Interviewer: How does a nanobody grip a helical surface where aromatic and aliphatic side chains lie among charged ones? That is the problem posed by this site on a DUF6434 domain-containing protein.

The target sequence: MAFDWHGGTITRDTPIGSDYRSTQNVRRFMCEQCGAGFRFDRPFMAWIRSGAPRTMGEVVDEWKRLNGETGASALP

The starting nanobody: DVQLVESGGGLVQAGGSLRVSCAASGRTSILKNYGWFRQAPGKEREFVAAINWGSGSTYYADSVKGRFTISRDSAKNTVYLQMNSLKPEDTAVYYCAATRHSSLRNPSIEELYQYWGQGTQVTVSS

Computed backbone of the complex, before any changes:
């Protein structure tokens, strides 16, 4: 059976395939891992769909890296 | 923020060569990959080449392989596109683009690129 991106249980090990969708279920997982302020944007969604990350854990790690760089010593 | 400025465009005869440059300024340390795209009149914008800033790894569209070379100069925060053996089909506005994403498997996807220059015109006459 294909993974249910709308209702399936997502973990850091969940594989990302061609059926991936940036659903509310995925957003909830990202908020749990990264904080309530997590939001998708177009470049981030495109990066996921490009095949660069193999698992949801890699998605979490990239978002945290991007936000670590933007918040290194000066927060808005 | 981040600004990308292309330069070096112009008119050149078929078979000739031209180098375009993309100077990055502002918070450039967040930029991990750069790309060149081009748009001919009446056509969709298309991928030309990309470079990973840190590793220097390069990627090319099939239509330009062997003729175009992307490179970087870290001291100047500048990316270059050396275009050799130019054809009339290479006539386009050439755009520099950059992304904060550290890993690219398909650099041809325009949505990956968060920052874009204004473009520089390259015209190849027959």
């Amino acid at each position: 059976m294909a993974f249910d991106w709308h209702g399936g249980t997502i973990t850091r090990d969940t594989p990302i395939g061609s059926d991936y969708r940036s659903t509310q279920n995925v957003r909830r997982f990202m908020c749990e891992q990264c904080g309530a302020g997590f939001r998708f944007d177009r470049p981030f969604m495109a990066w996921i769909r490009s095949g660069a990350p193999r698992t949801m854990g890699e998605v979490v790690d990239e978002w945290k890296r991007l936000n670590g760089e933007t918040g290194a010593s000066a927060l808005p | 923020d981040v600004q990308l400025v292309e330069s070096g465009g112009g008119l050149v005869q078929a078979g000739g060569s031209l180098r375009v440059s993309c100077a990055a300024s502002g918070r450039t340390s967040i930029l991990k990959n750069y790309g060149w795209f081009r748009q001919a009149p009446g056509k969709e914008r298309e991928f030309v080449a990309a470079i990973n800033w840190g590793s220097g790894s390069t990627y090319y569209a099939d239509s330009v392989k062997g003729r175009f070379t992307i490179s970087r100069d870290s001291a100047k925060n500048t990316v270059y596109l050396q275009m050799n053996s130019l054809k009339p089909e290479d006539t386009a506005v050439y755009y520099c683009a950059a992304t904060r994403h550290s890993s690219l498997r398909n650099p041809s996807i325009e949505e990956l690129y968060q920052y874009w220059g204004q473009g520089t015109q390259v015209t190849v006459s027959s």

Designer: It has to cover the greasy parts while satisfying the polar groups around them. Every structure here is modelled, and every effect on binding is judged from that model's assessment of the interface, not measured. Numbering runs sequentially along each chain, without an antibody scheme. The substitutions are all in the binder, in CDR1 (positions 30 and 32) or CDR3 (100 onward).

Interviewer: The opening round is S102A/R105P. What do the original residues touch?

Designer: Ser102 hydrogen-bonds to target Glu62, and Arg105 lies against target Gly51 and Ala52, bonding to the Gly51 backbone. Predicted binding is essentially unchanged. Ala102 only grazes Glu62 and Pro105 rests on Ala52, while binder His101 now packs against Glu62, perhaps compensating. The starting nanobody remains the working design.

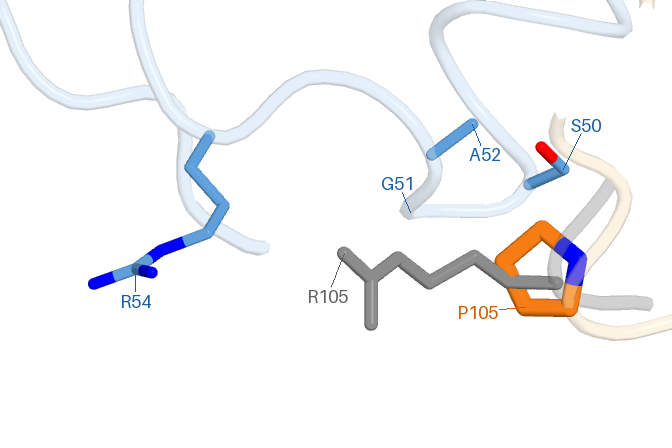
R105P near target Gly51, Ala52 and Arg54, with the old side chain gray, the new one orange and target residues blue. Here and below, any dashes link polar atoms that lie close in one sampled model; the text goes by what most predictions agree on, which may be fewer bonds.

Interviewer: What about K32Y/H101Y?

Designer: Lys32 forms a salt bridge with target Glu69. His101 sits on target Phe44 and Trp47 and hydrogen-bonds to Glu62. The modelled interface deteriorates, and the pair is dropped. No reliable pose emerges, so either lost polar contact could be responsible.

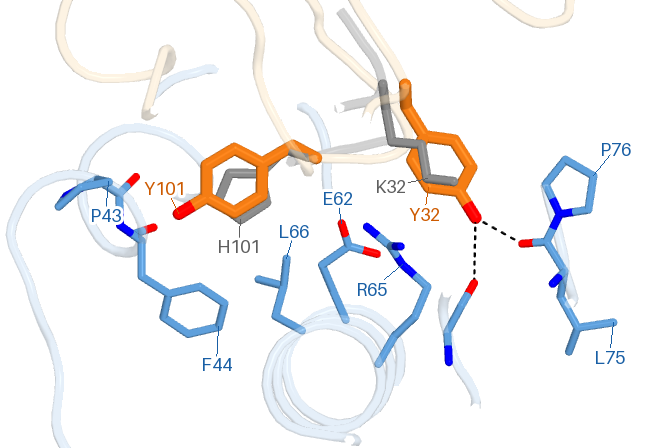
H101Y and K32Y with target Phe44, Glu62, Arg65 and Leu66.

Interviewer: And R105K alone?

Designer: Arg105 has that backbone bond to target Gly51, and lies near the like-charged Arg54. The substitution is predicted to be tolerated, without gain, and is not adopted. Lys105 touches Gly51 without the bond, which suggests the bond matters little.

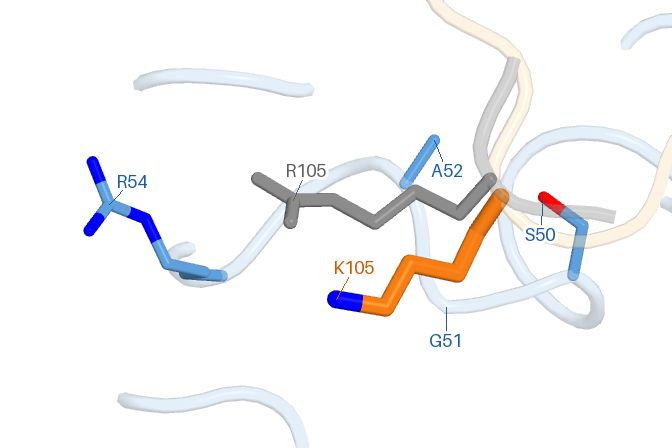
R105K beside target Gly51, Ala52 and Arg54.

Interviewer: What does R100G/E111V replace?

Designer: Arg100 packs on target Leu66 and bonds to its backbone, and Glu111 pairs with target Arg49. Predicted binding is stronger, and this becomes the working design. Gly100 keeps a backbone bond to target Arg65, while Val111 packs against target Arg42 and Ala46. Binder Arg27 and Ile30 now reach Leu66, though Lys32 loses its salt bridge. Removing arginine may make room for CDR1, but valine's packing could equally explain the gain.

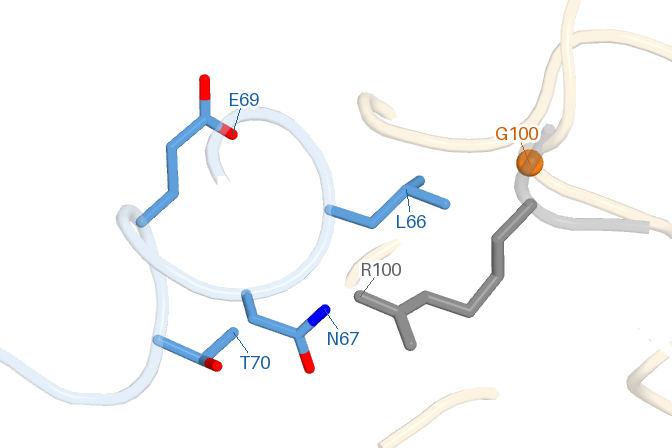
R100G near target Leu66, Asn67 and Glu69.

Interviewer: Next is I30A/S102D.

Designer: Ile30 covers target Leu66, and Ser102 hydrogen-bonds to target Trp47 and Glu62. The pair is predicted to be severely damaging and is discarded. The model finds no dependable pose. Plausibly, alanine uncovers the leucine and aspartate repels the glutamate.

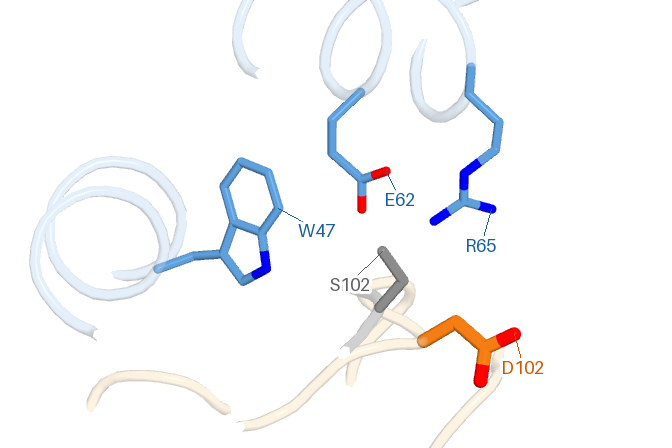
S102D with target Trp47, Glu62 and Arg65.

Interviewer: How does H101I/R105T fare?

Designer: His101 now nestles among target Pro43, Phe44, Trp47 and Leu66 while bonding to Glu62, and Arg105 touches Gly51. The modelled interface deteriorates sharply, so neither is kept. The pose is uncertain, but since position 105 has accepted other residues, I suspect isoleucine, whose side chain cannot hydrogen-bond.

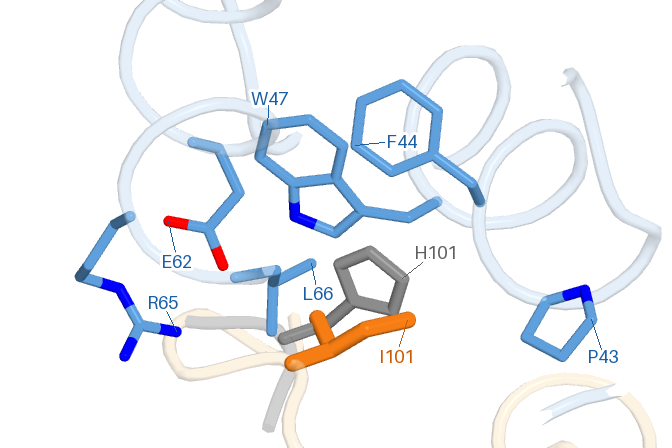
H101I among target Pro43, Phe44, Trp47, Glu62 and Leu66.

Interviewer: And K32R/R105K?

Designer: Lys32 lies against target Arg65 despite their like charges, and Arg105 bonds to target Gly51. The modelled interface improves, and both join the working design. Arg32 still packs on Arg65, and Lys105 touches Gly51 and Ala52. Arginine's flat guanidinium groups can stack on one another, which might help, but the contacts neither explain the gain clearly nor assign it to one substitution.

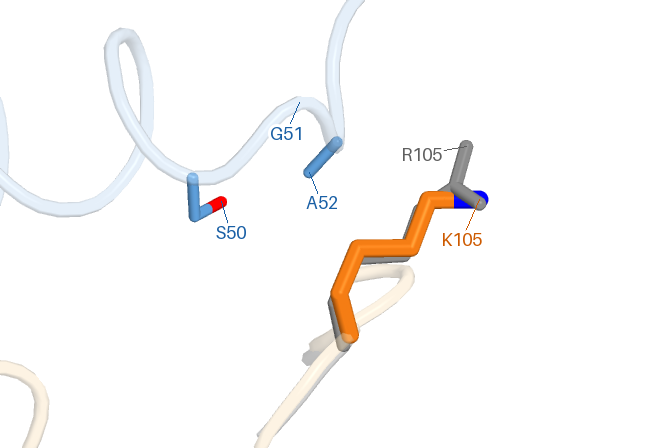
R105K alongside target Ser50, Gly51 and Ala52.

Interviewer: What happens with S103G/L112F?

Designer: Ser103 just brushes target Ala52, and Leu112 rests on target Ala46 and Trp47. The pair is predicted to be advantageous and is carried forward. Phe112 extends the packing to target Ser50, and binder Ser102 gains a bond to Arg65, although Arg32 and Lys105 lose their packing. The ring may cover the helix better, glycine may relax the loop, or both.

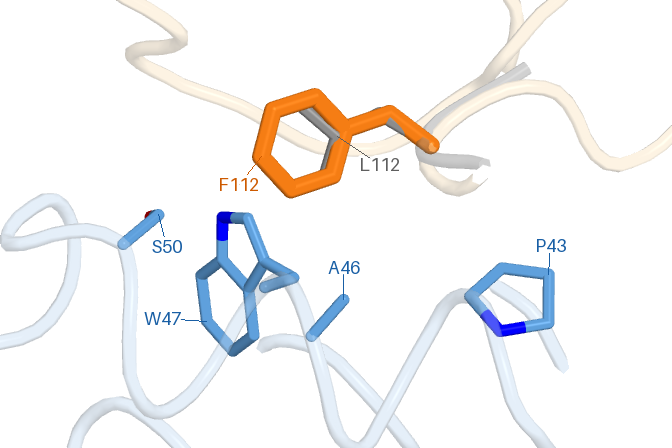
L112F against target Ala46, Trp47 and Ser50.

Interviewer: Then G103Q, by itself?

Designer: Gly103 has only a glancing contact with target Ala52. Predicted binding is much weaker, so glycine stays. Gln103 makes a backbone bond to target Trp47, but binder Ser102 loses its bond to Arg65. A larger residue here may disturb the loop's shape at a cost that a new bond cannot repay.

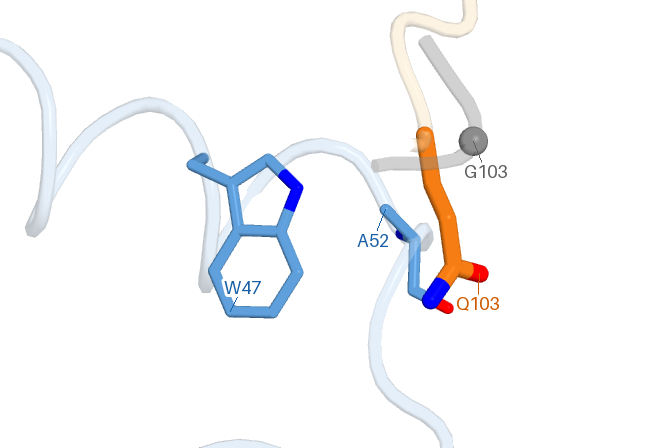
G103Q near target Trp47 and Ala52.

Interviewer: What about R32E/G103I?

Designer: Arg32 sits near the positive target Arg65, and Gly103 skims Ala52. The modelled interface deteriorates badly, and the working design stands. Glu32 does form a salt bridge with Arg65, but binder Ile30 and Ser102 lose their bonds to that residue, and Ile103 finds no stable partner. Bulk at 103 could be the problem, so the charge reversal cannot be judged separately.

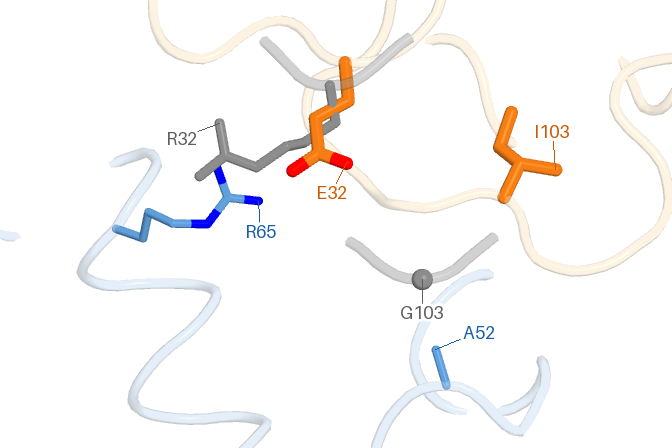
R32E and G103I with target Arg65 and Ala52.

Interviewer: And R32Y/L104G?

Designer: Arg32 neighbours target Arg65, while Leu104 lightly touches target Trp47 and Ser50. This is predicted to be very damaging and is set aside. With no trustworthy pose, I can only suggest that tyrosine suits position 32 poorly or that another glycine leaves CDR3 too loose.

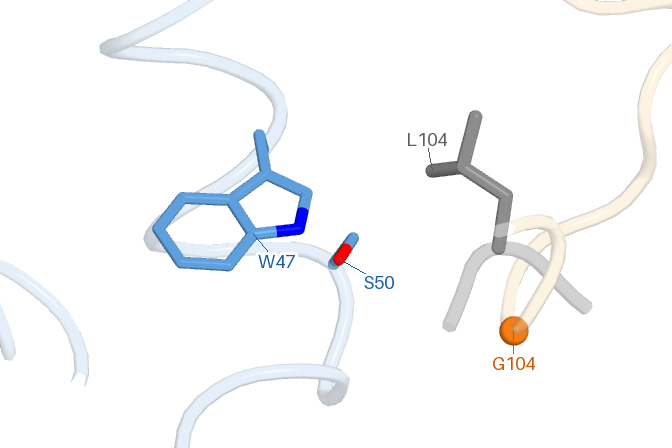
L104G, overlaid on the working design's pose, with target Trp47 and Ser50.

Interviewer: The next round is H101Y/G103S.

Designer: His101 fills the target's hydrophobic patch and bonds to Glu62, while Gly103 hardly meets Ala52. Predicted binding is far weaker, and neither is retained. Tyr101 packs on the same residues but loses the Glu62 bond, and Ser103 rests on Ala52. The missing bond is a likely cause, though giving up glycine may contribute.

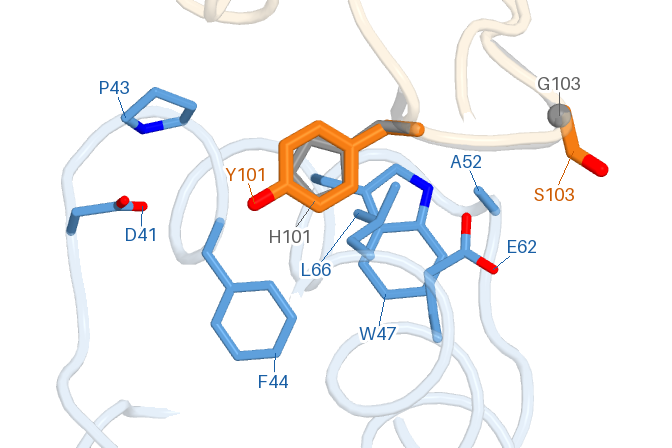
H101Y and G103S with target Phe44, Trp47, Ala52 and Glu62.

Interviewer: What does F112Y do?

Designer: Phe112 lies across target Ala46, Trp47 and Ser50. The modelled interface improves, and tyrosine enters the working design. It keeps those contacts, and binder Leu104 now packs on Trp47. No hydrogen bond from the hydroxyl to the target appears, so the benefit may come from subtly better seating of the loop.

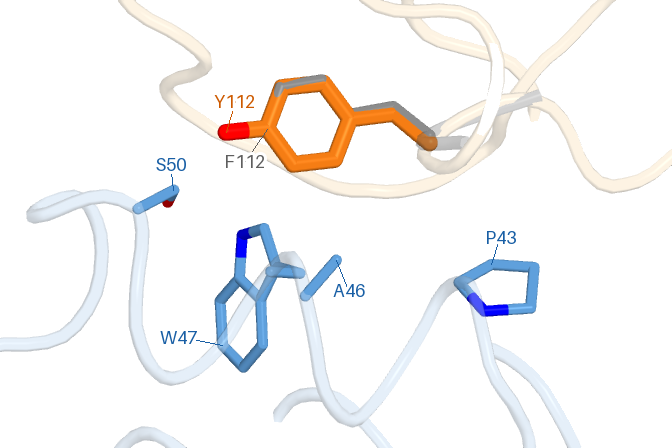
F112Y against target Ala46, Trp47 and Ser50.

Interviewer: And H101Y/Y112F?

Designer: His101 bonds to target Glu62 from within the hydrophobic patch, and Tyr112 covers Ala46, Trp47 and Ser50. The pair is predicted to be strongly damaging and is rejected. Both rings keep their packing, but the Glu62 bond again disappears. That implicates position 101, although the round also undoes the gain at 112.

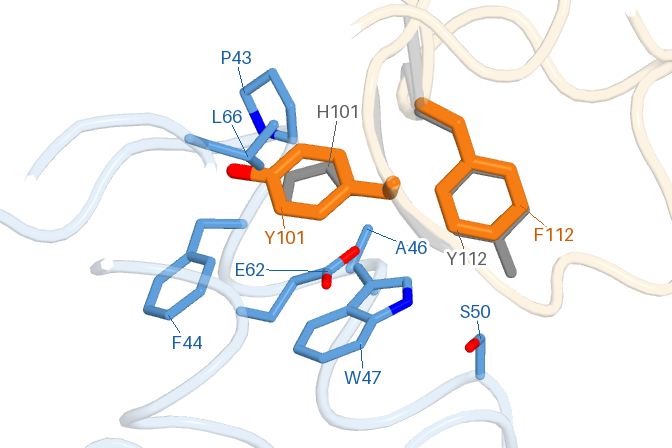
H101Y and Y112F with target Phe44, Ala46, Trp47 and Glu62.

Interviewer: How about G100K/L104F?

Designer: Gly100 bonds through its backbone to target Arg65, and Leu104 leans on target Trp47. Predicted binding is much weaker, leaving the working design as it is. The model cannot place the binder with confidence. Both residues are larger, so crowding is possible at either position.

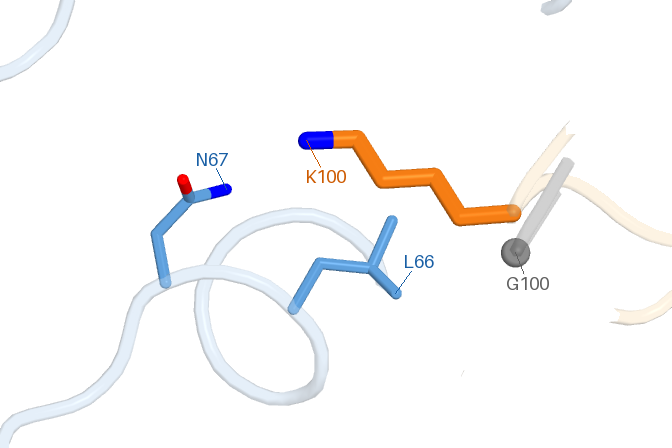
G100K near target Leu66 and Asn67.

Interviewer: And G100K/Y112I?

Designer: Gly100 holds target Arg65, and Tyr112 spans Ala46 to Ser50. The modelled interface deteriorates greatly, so the pair is dropped. Lys100 keeps the backbone bond and packs on target Leu66, while binder Ile30 and His101 lose contact with that leucine. Ile112 falls short of Ser50. Lysine seems to displace its neighbours, but the lost ring may also matter.

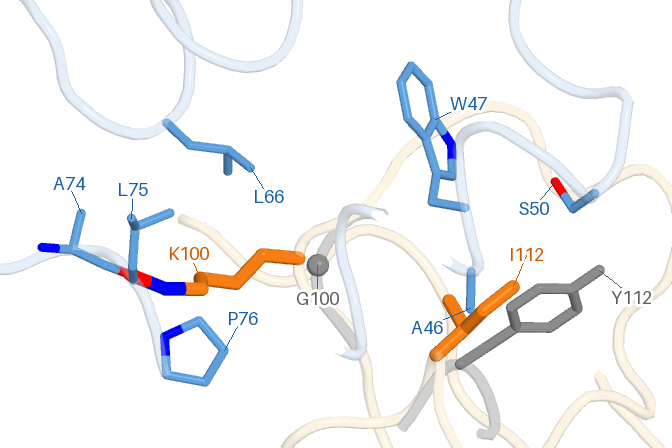
Y112I and G100K with target Ala46, Trp47, Ser50 and Leu66.

Interviewer: What about V111L?

Designer: Val111 packs against target Arg42 and Ala46. The substitution is predicted to be highly damaging, and valine stays. Leu111 touches the same residues, so the contacts do not explain it. Perhaps the space suits only a compact, beta-branched side chain.

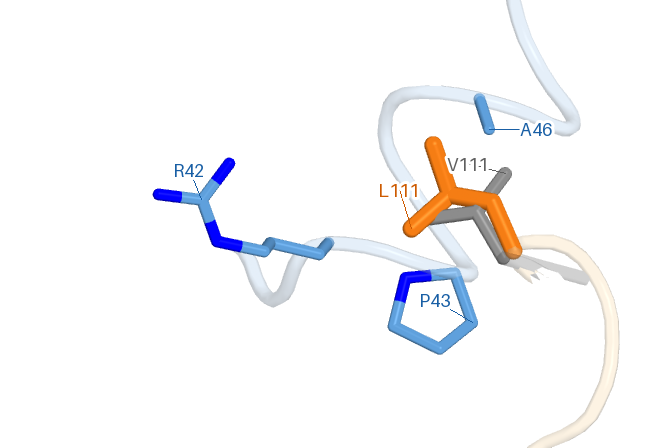
V111L beside target Arg42, Pro43 and Ala46.

Interviewer: Then R32K/V111F?

Designer: Arg32 is near target Arg65, and Val111 meets Arg42 and Ala46. Predicted binding is far weaker, and neither carries forward. No convincing pose forms. Since earlier designs dock with Lys32, and leucine alone is costly at 111, the bulky phenylalanine is the likelier cause.

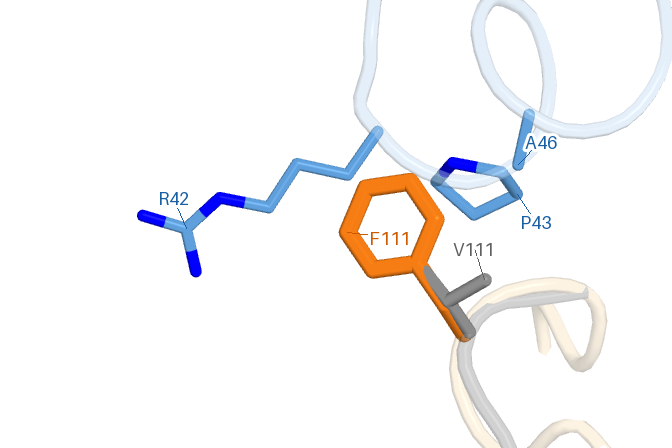
V111F, overlaid on the working design's pose, with target Arg42 and Ala46.

Interviewer: And R32K/G100T?

Designer: Arg32 and Gly100 both adjoin target Arg65, the glycine through a backbone bond. The modelled interface deteriorates severely, and both are discarded. The pose is again unresolved. Threonine may restrict the backbone at 100, but R32K cannot be excluded.

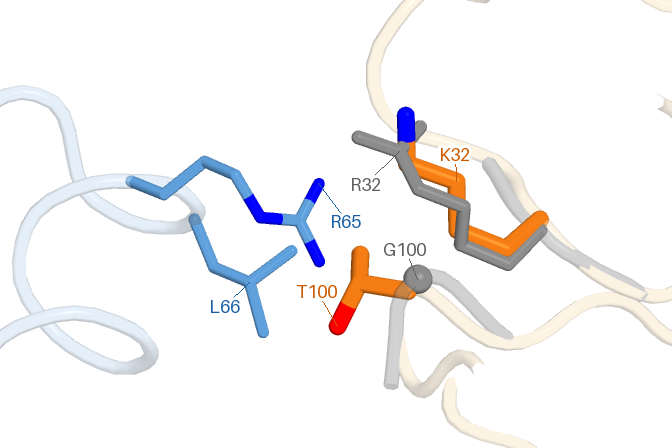
G100T and R32K, overlaid on the working design's pose, with target Arg65 and Leu66.

Interviewer: Which design comes out best overall?

Designer: The one carrying K32R/R100G/S103G/R105K/E111V/L112Y. Its interface is modelled with confidence, and its predicted binding is far stronger than the starting nanobody's.

Its sequence: DVQLVESGGGLVQAGGSLRVSCAASGRTSILRNYGWFRQAPGKEREFVAAINWGSGSTYYADSVKGRFTISRDSAKNTVYLQMNSLKPEDTAVYYCAATGHSGLKNPSIEVYYQYWGQGTQVTVSS

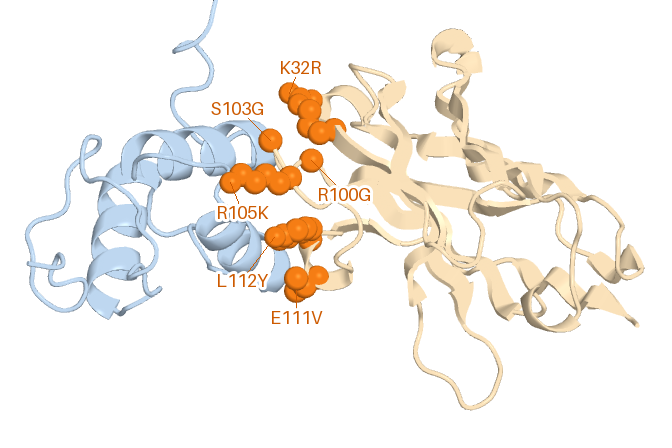
The whole final complex, with the target pale blue, the binder pale orange and side chains that differ from the start as orange spheres.

Interviewer: So what does this target want from a binder?

Designer: The predictions favor close-fitting cover of its hydrophobic patch, with hydrogen bonds at the rim. Binder His101 supplies both, packing on target Pro43, Phe44, Trp47 and Leu66 while bonding to Glu62. Ser102 adds bonds to Trp47, Glu62 and Arg65. Position 112 favors tyrosine across target Ala46, Trp47 and Ser50, and 111 favors compact valine against Arg42 and Ala46. Ile30, Leu104 and Gln114 complete the cover on target Leu66, Trp47 and Pro43, respectively.

Glycine is favored at 100 and 103, and arginine at 32, though much of that evidence comes from paired substitutions. Position 105 appears permissive. The predictions argue against enlarging 100, 103 or 111, against giving up His101's bond to Glu62, and against assuming that an added salt bridge or hydrogen bond makes a better design.